Q: A phenylalanine sits between an arginine and an isoleucine on a helix of the target, a YqeG family HAD IIIA-type phosphatase from the DPANN group.

The target sequence is: MSQSFNLDAVLYFPWVRFIKKSLAIPHFSVADISKIDPEKIKYYGFKGLIFDKDNTITAPYINKIHPTVLEAFSQFQSLYGDRIVIMSNSAGTKDDKDYEDAKKIESDLGIKVLRHDKKKPGGIAEVNEYFGCSPTELVMFGDRIFTDVVFGNRYGILTIHTALLTEEGDNKTAAKVRRYELPLIKKWIKRGVTPPYHEKYHPDICLESLI

The starting minibinder, 66 residues long, is: SKEEMKMIVIIIIFKLFFLMEILEEKVDKNEDGDDDDDDNARYKARIAILRRAVRKNMAILDRLNQ

Predicted structure:
Amino acid sequence: MSQSFNLDAVLYFPWVRFIKKSLAIPHFSVADISKIDPEKIKYYGFKGLIFDKDNTITAPYINKIHPTVLEAFSQFQSLYGDRIVIMSNSAGTKDDKDYEDAKKIESDLGIKVLRHDKKKPGGIAEVNEYFGCSPTELVMFGDRIFTDVVFGNRYGILTIHTALLTEEGDNKTAAKVRRYELPLIKKWIKRGVTPPYHEKYHPDICLESLI
Amino acid sequence: SKEEMKMIVIIIIFKLFFLMEILEEKVDKNEDGDDDDDDNARYKARIAILRRAVRKNMAILDRLNQ
Repeated sequence: MSQSFNLDAVLYFPWVRFIKKSLAIPHFSVADISKIDPEKIKYYGFKGLIFDKDNTITAPYINKIHPTVLEAFSQFQSLYGDRIVIMSNSAGTKDDKDYEDAKKIESDLGIKVLRHDKKKPGGIAEVNEYFGCSPTELVMFGDRIFTDVVFGNRYGILTIHTALLTEEGDNKTAAKVRRYELPLIKKWIKRGVTPPYHEKYHPDICLESLI
Repeated sequence: SKEEMKMIVIIIIFKLFFLMEILEEKVDKNEDGDDDDDDNARYKARIAILRRAVRKNMAILDRLNQ
């Protein structure tokens, strides 16, 4: 168990870095989820939405929808109901003892928190089980490139990268990773690296792009 | 042993990634300044060879993990 390294996880970042750079490129990059048109998402046939929690819909460690995105998230909820889940690497994973953090988030927000044994960019099995549809009919929202965006692109999910909602309370490791990954993908985009093809990609999904 | 073979293969893969970083740095430098198209083509061809070597070694590692 502890003797068997997860070699896929150890080699996964260098593999994306050097072999499959397209996996790191989001289909859309926005300041926050209010820049995405939920009516267009629905119109183009997306059947489910996956949100990272911290700095995507809440401030870190706070179980309230951030005021900046409160109205926008309410619009997504009105259209998708129980076909919205939170998928977090800090809650609902094996590290979450008895899923206490996931249960608290669910109680506080009223939103399903997906339990997934493998952290992003793994964890597709539990997504498939919950939604029962093709991953190509799903949207992934997240602020982290090498977890959220790579997860979605790896499995054919439409990827929407969101910028930081707040620096307050932010994890120091996450901040260091963002300082590395954001300049890197900007350089790759400038050189013409594109996200994986997505059959439901349409530019009018995004109201205001950062890139 | 099987574990020794896995470690050797992992070391090879990381050495290949290190060489690719050096070559991509040279390509980055040329694209930011005046290009020498012949030199960039040579660096890119070497990068392609290294990518194939990474894929081969990843396949070996996958077999060793079965």

What kind of evidence do we have about this pair?

A: Both the complexes and the binding outcomes drawn from them are computed, not measured. Each mutant is built on the best design so far, the baseline, and compared with it.

Q: Does R55I, in the binder's second helix, leave binding unchanged?

A: No, predicted binding goes up. The starting design has no reliable placement on the target, whereas this mutant settles with I55 against target W15 and I19. Those nonpolar side chains probably suit isoleucine better than a long, charged arginine. R55I enters the baseline.

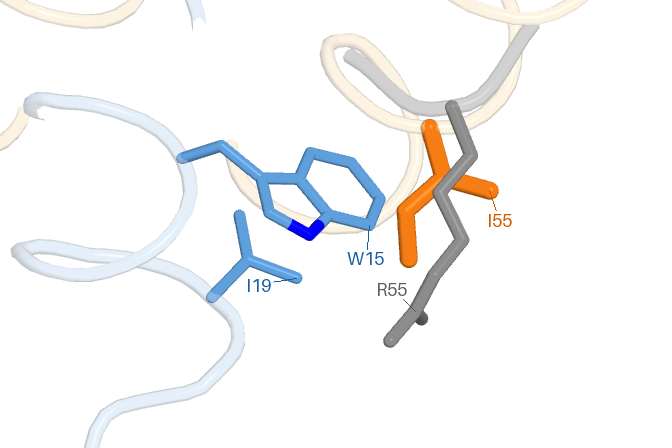
R55I beside target W15 and I19, with the old side chain gray, the new one orange and target residues blue. Only one of the repeated predictions is pictured each time, with dashes for its possible hydrogen bonds; the text goes by what most predictions agree on, which may be fewer bonds.

Q: Imagine a binder differing from the baseline only by D28L, in the first helix. How does its affinity compare?

A: Predicted affinity is far lower. Binder D28 forms salt bridges with target K187 and R191, which leucine cannot do, and the mutant has no dependable pose. That charge pairing seems to anchor the helix, and D28 stays.

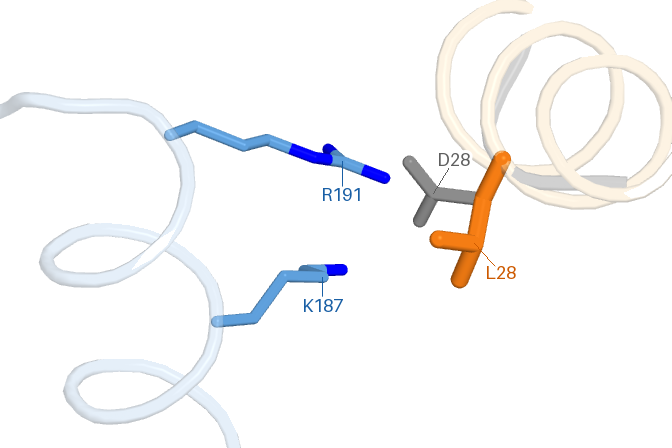
D28L overlaid on the earlier pose, with target K187 and R191.

Q: Would I10L with F17M, both in the first helix, tighten or loosen the grip?

A: Loosen it greatly, in the model. Binder I10 has no steady contact, but F17 rests against target P14 and F18, and the mutant finds no convincing position. Losing the ring is the likelier cause, though the pair does not isolate it. Neither mutation is kept.

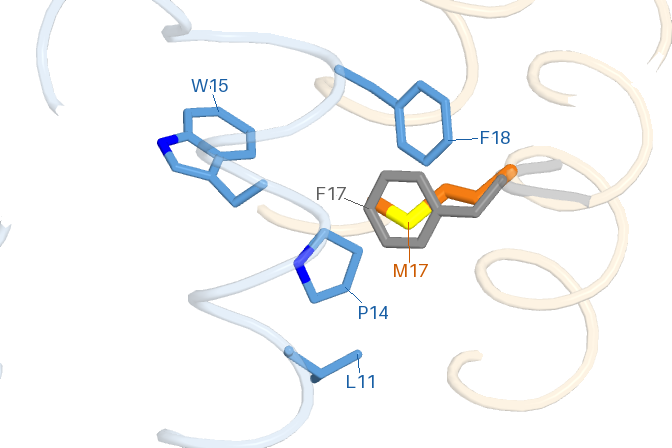
F17M overlaid on the earlier pose, with target L11, P14, W15 and F18.

Q: Is the F17T mutant a stronger binder?

A: No, it is predicted to be much weaker, with no settled pose. Threonine is small and polar, and presumably cannot cover target P14 and F18 as phenylalanine does. The baseline stands.

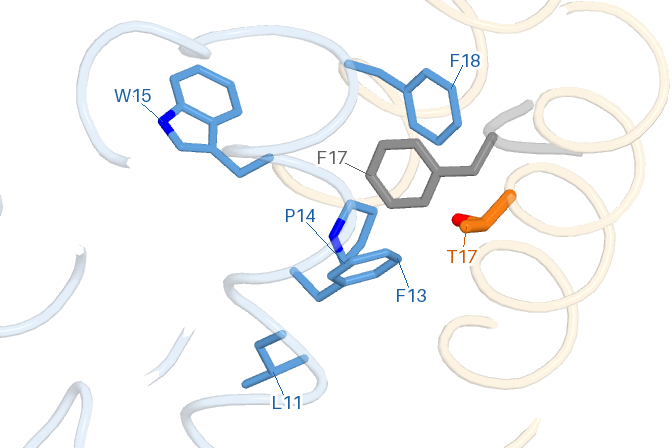
F17T among target L11, F13, P14, W15 and F18.

Q: Relative to the baseline, is F17V tighter or looser?

A: Far looser, by prediction, and again without a trustworthy placement. Valine resembles threonine in shape but is nonpolar, so greasiness alone seems insufficient beside target P14 and F18. The ring's reach and flat face probably matter, and F17 remains.

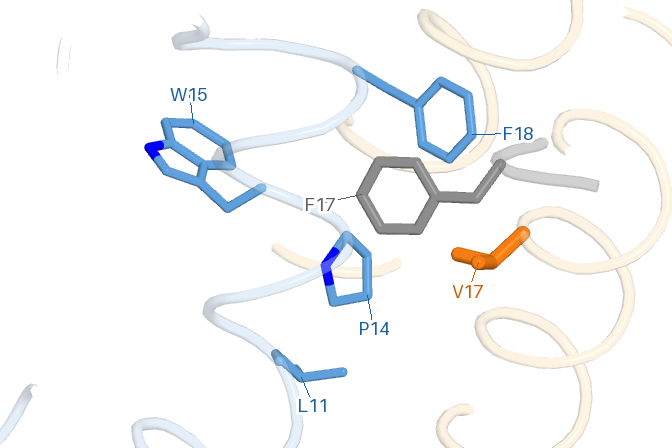
F17V with target L11, P14, W15 and F18.

Q: Does M20F, a turn further along that helix, leave binding unchanged?

A: No, computed binding falls sharply. Binder M20 lies against target F18, and with phenylalanine there the binder has no clear pose. Two aromatic rings can pair well, but this spot may lack room for a rigid ring where flexible methionine fits. M20F is dropped.

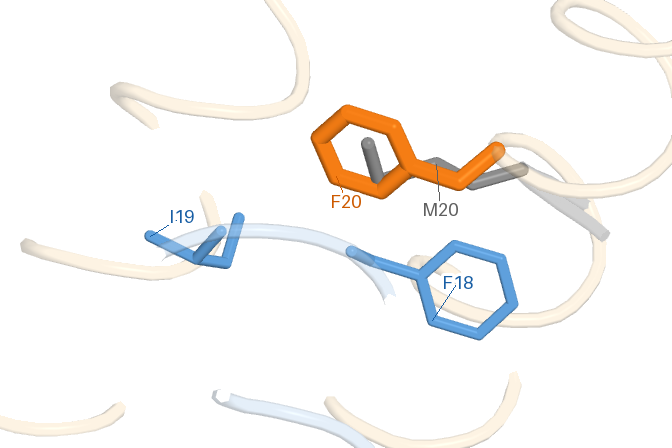
M20F beside target F18 and I19.

Q: Suppose the only change is M20I. How does affinity compare?

A: It is predicted to be lower, so the baseline holds. I20 still meets target F18, but binder R51 loses its hydrogen bond to the backbone of target I19 and sits near the like charge of target K21. Binder M58 gains a contact with target F5, apparently too little to compensate. A local swap can thus disturb the other helix.

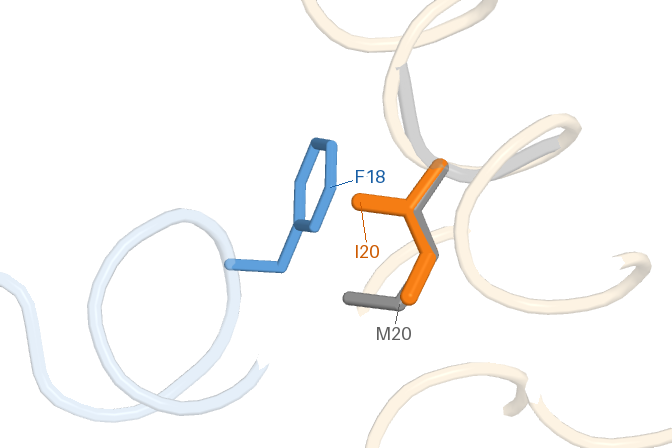
M20I beside target F18, with the old binder overlaid on the new pose.

Q: Would E21K with E24Q, in the first helix, tighten or loosen the grip?

A: Loosen it, the prediction says. Binder E21 forms a salt bridge with target R17, and E24 with both R17 and K21. The replacements still touch target F18 but lose those bridges, which probably explains the decline on this positively charged stretch. Neither is carried forward.

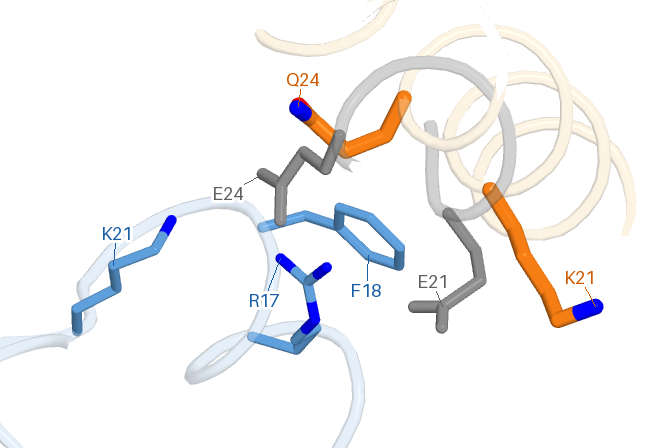
E21K and E24Q with target R17, F18 and K21.

Q: Is the R51Q mutant, changed in the second helix, a stronger binder?

A: Yes, it is predicted to be stronger. Binder R51 hydrogen-bonds to the backbone of target I19; Q51 bonds to the backbone of target F18 instead, while still leaning on I19. A shorter, neutral side chain may suit a site so near target K21. R51Q joins the baseline.

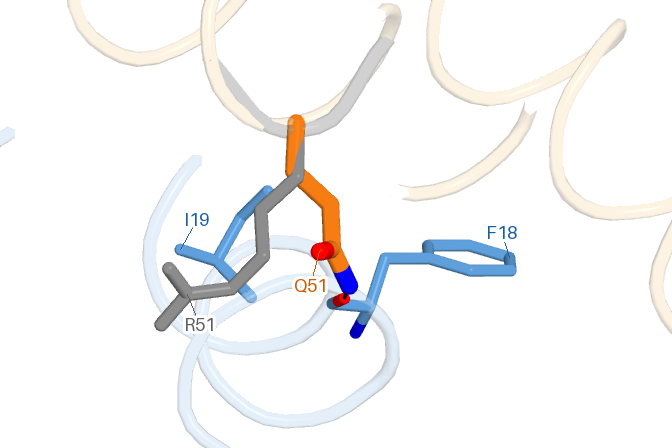
R51Q with target F18 and I19, the old binder overlaid on the new pose.

Q: Is a mutant with F14Y, M20R, A48P and Q51R tighter or looser than that baseline?

A: Much looser in the model, with no reliable pose. In the baseline, binder F14 touches target L11, M20 touches target F18, and A48 has no steady partner. Proline may disrupt the second helix, R20 puts charge on a nonpolar contact, and Q51R reverses a gain. The blame cannot be divided, and all four are discarded.

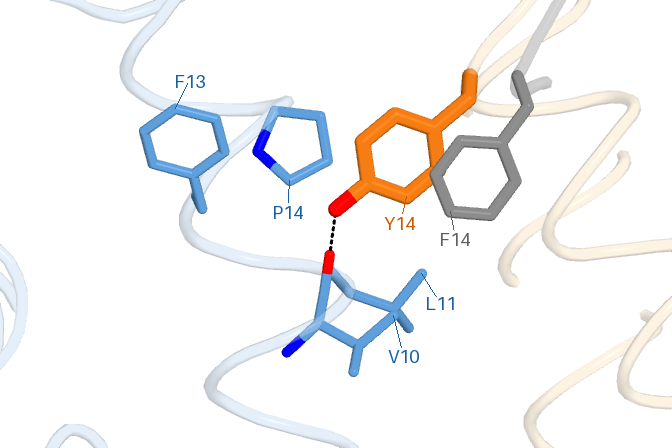
F14Y near target V10, L11, F13 and P14.

Q: Do D28N and I55M together leave binding unchanged?

A: No, predicted binding drops steeply. N28 has a hydrogen bond to target R191 in place of salt bridges to K187 and R191. M55 only grazes target I19, whereas I55 nestles against F5, W15 and I19. Either loss could matter, and a new contact between binder I13 and target L11 does not rescue the mutant. The baseline is unchanged.

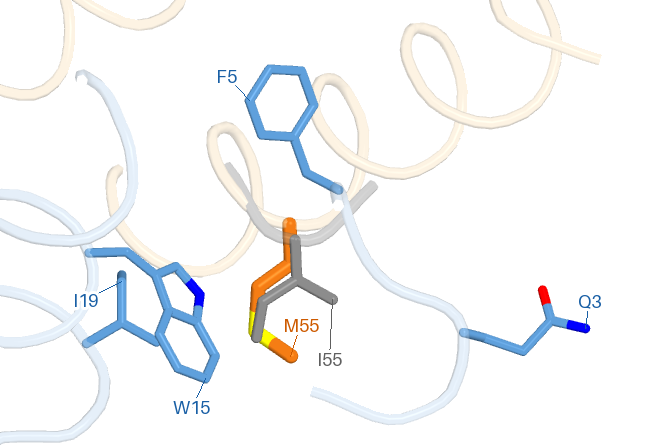
I55M with target Q3, F5, W15 and I19.

Q: Picture the baseline with M20K, E21R, E24L and A59K. How does its affinity compare?

A: Expected affinity is far lower, and the binder cannot be placed with confidence. The mutant removes the acids paired with target R17 and K21, puts lysine where M20 meets target F18, and adds another where A59 brushes target F5. Repulsion from a positive surface is plausible, but no single cause is isolated. None is retained.

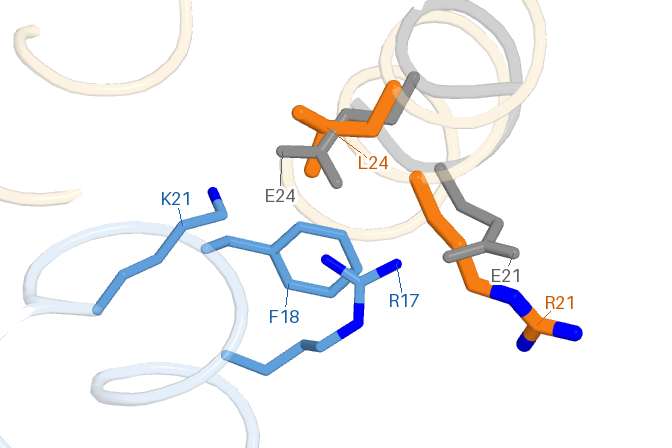
E21R and E24L overlaid on the earlier pose, with target R17, F18 and K21.

Q: Would I13A, E24Q, E31Y and Q51E tighten or loosen the grip?

A: Loosen it considerably, by prediction. Q24 loses the salt bridges to target R17 and K21, and Y31 lies against target R191 without the bridge E31 makes. E51 still touches target I19 but loses the bond to the F18 backbone, perhaps because glutamate lacks glutamine's hydrogen-bond donor. Binder position 13 skims target L11 either way, and binder I10 gains contact there. The polar losses probably add up, and the set is rejected.

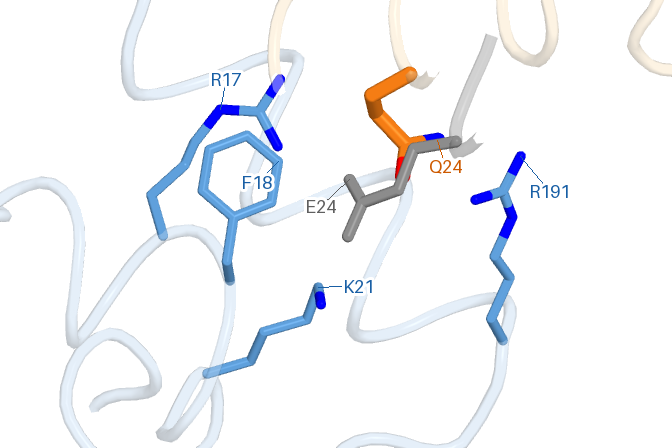
E24Q with target R17, F18, K21 and R191.

Q: Is the mutant with E21F and K44W a stronger binder?

A: Yes, modelled binding is stronger. F21 gives up the salt bridge to target R17 but sets a ring against target F18. In the second helix, W44 lies against target R191, where K44 has no steady contact. Tryptophan's broad face often pairs well with arginine, though either mutation could supply the gain. Both enter the baseline.

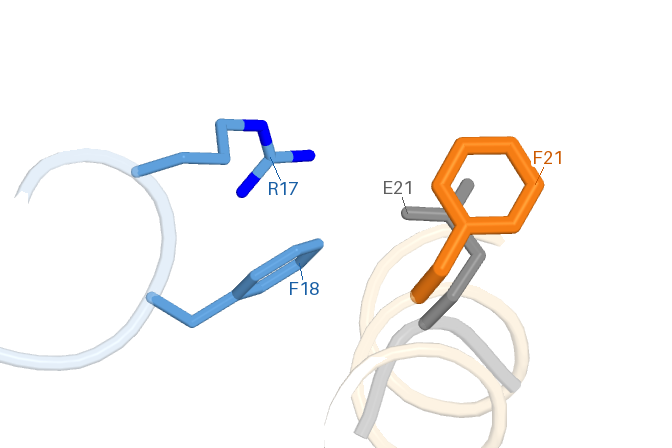
E21F beside target R17 and F18.

Q: Relative to this baseline, is Q51F tighter or looser?

A: Far looser, as computed, and without a dependable pose. Phenylalanine might suit target I19, but its side chain cannot replace the hydrogen bond from Q51 to the backbone of target F18. That loss, or the ring's bulk, may be responsible. Q51 stays.

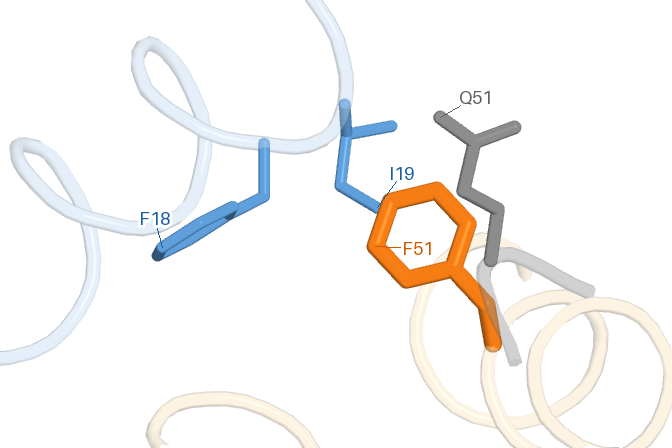
Q51F overlaid on the earlier pose, with target F18 and I19.

Q: Do F17Y, M20I, D37P and M58Q together leave binding unchanged?

A: No, predicted binding goes up, and all four are kept. Y17 holds a ring against target P14, F18 and I19 but loses W15. I20 retains target F18 but loses I19, Q58 retains target W15 but loses L11, and binder position 37 has no steady contact before or after. These contacts do not explain the gain. M20I alone is unfavorable in an earlier baseline, so its cost may be outweighed or depend on its neighbors.

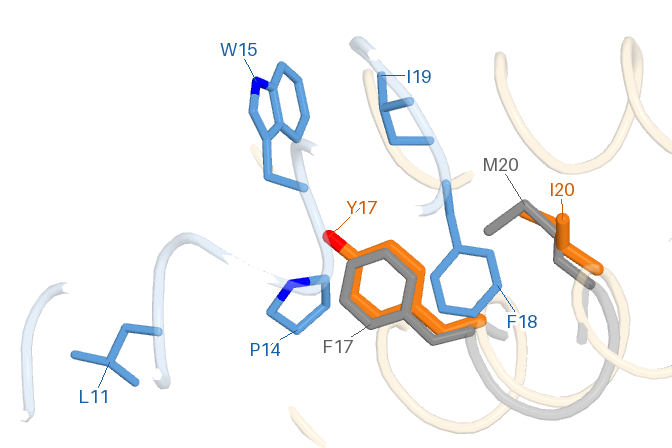
F17Y and M20I with target L11, P14, W15, F18 and I19.

Q: Imagine changing only F21W and E24D. How does affinity compare?

A: It is predicted to be lower. W21 meets target F18 as F21 does, while D24 keeps the salt bridge to target R17 but loses the one to K21. Aspartate may be too short to reach both, although the larger ring could also contribute. Neither is adopted.

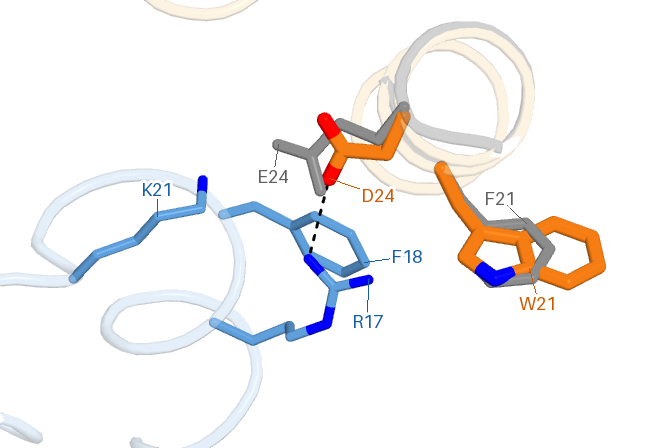
F21W and E24D with target R17, F18 and K21.

Q: Which design comes out best overall?

A: The one carrying F17Y, M20I, E21F, D37P, K44W, R51Q, R55I and M58Q. It is predicted to bind far better than the start, with a confidently modelled interface.

Its sequence is: SKEEMKMIVIIIIFKLYFLIFILEEKVDKNEDGDDDPDDNARYWARIAILQRAVIKNQAILDRLNQ

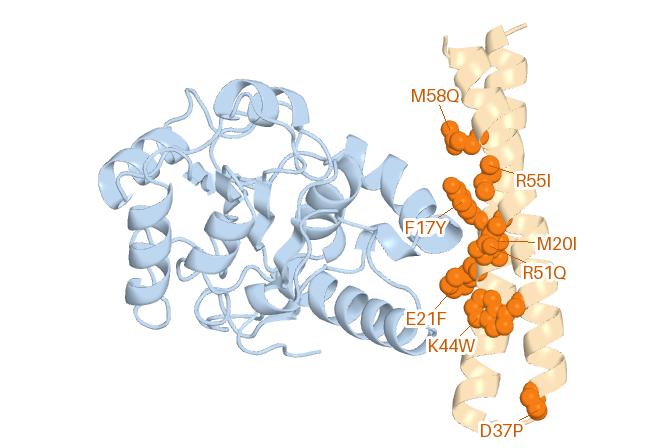
The final complex, with the target pale blue, the binder pale orange and side chains that differ from the start as orange spheres.

Q: What does this target want from a binder?

A: The predictions favor nonpolar cover for target P14, W15, F18 and I19, bordered by acids. On the binder, that means an aromatic ring at 17, phenylalanine at 21, methionine or, in the final combination, isoleucine at 20, and compact nonpolar V54 and I55. Glutamine at 51 adds a hydrogen bond to the target backbone, and Q58 rests on target W15. At the border, binder E24 pairs with target R17 and K21, D28 with K187 and R191, and E31 with R191, which binder W44 also covers.

They disfavor small side chains at 17, phenylalanine at 20 or 51, and arginine at 55. Every mutant that removes the acid at 24 or 28 also fares worse, whereas the acid at 21 can give way to a ring.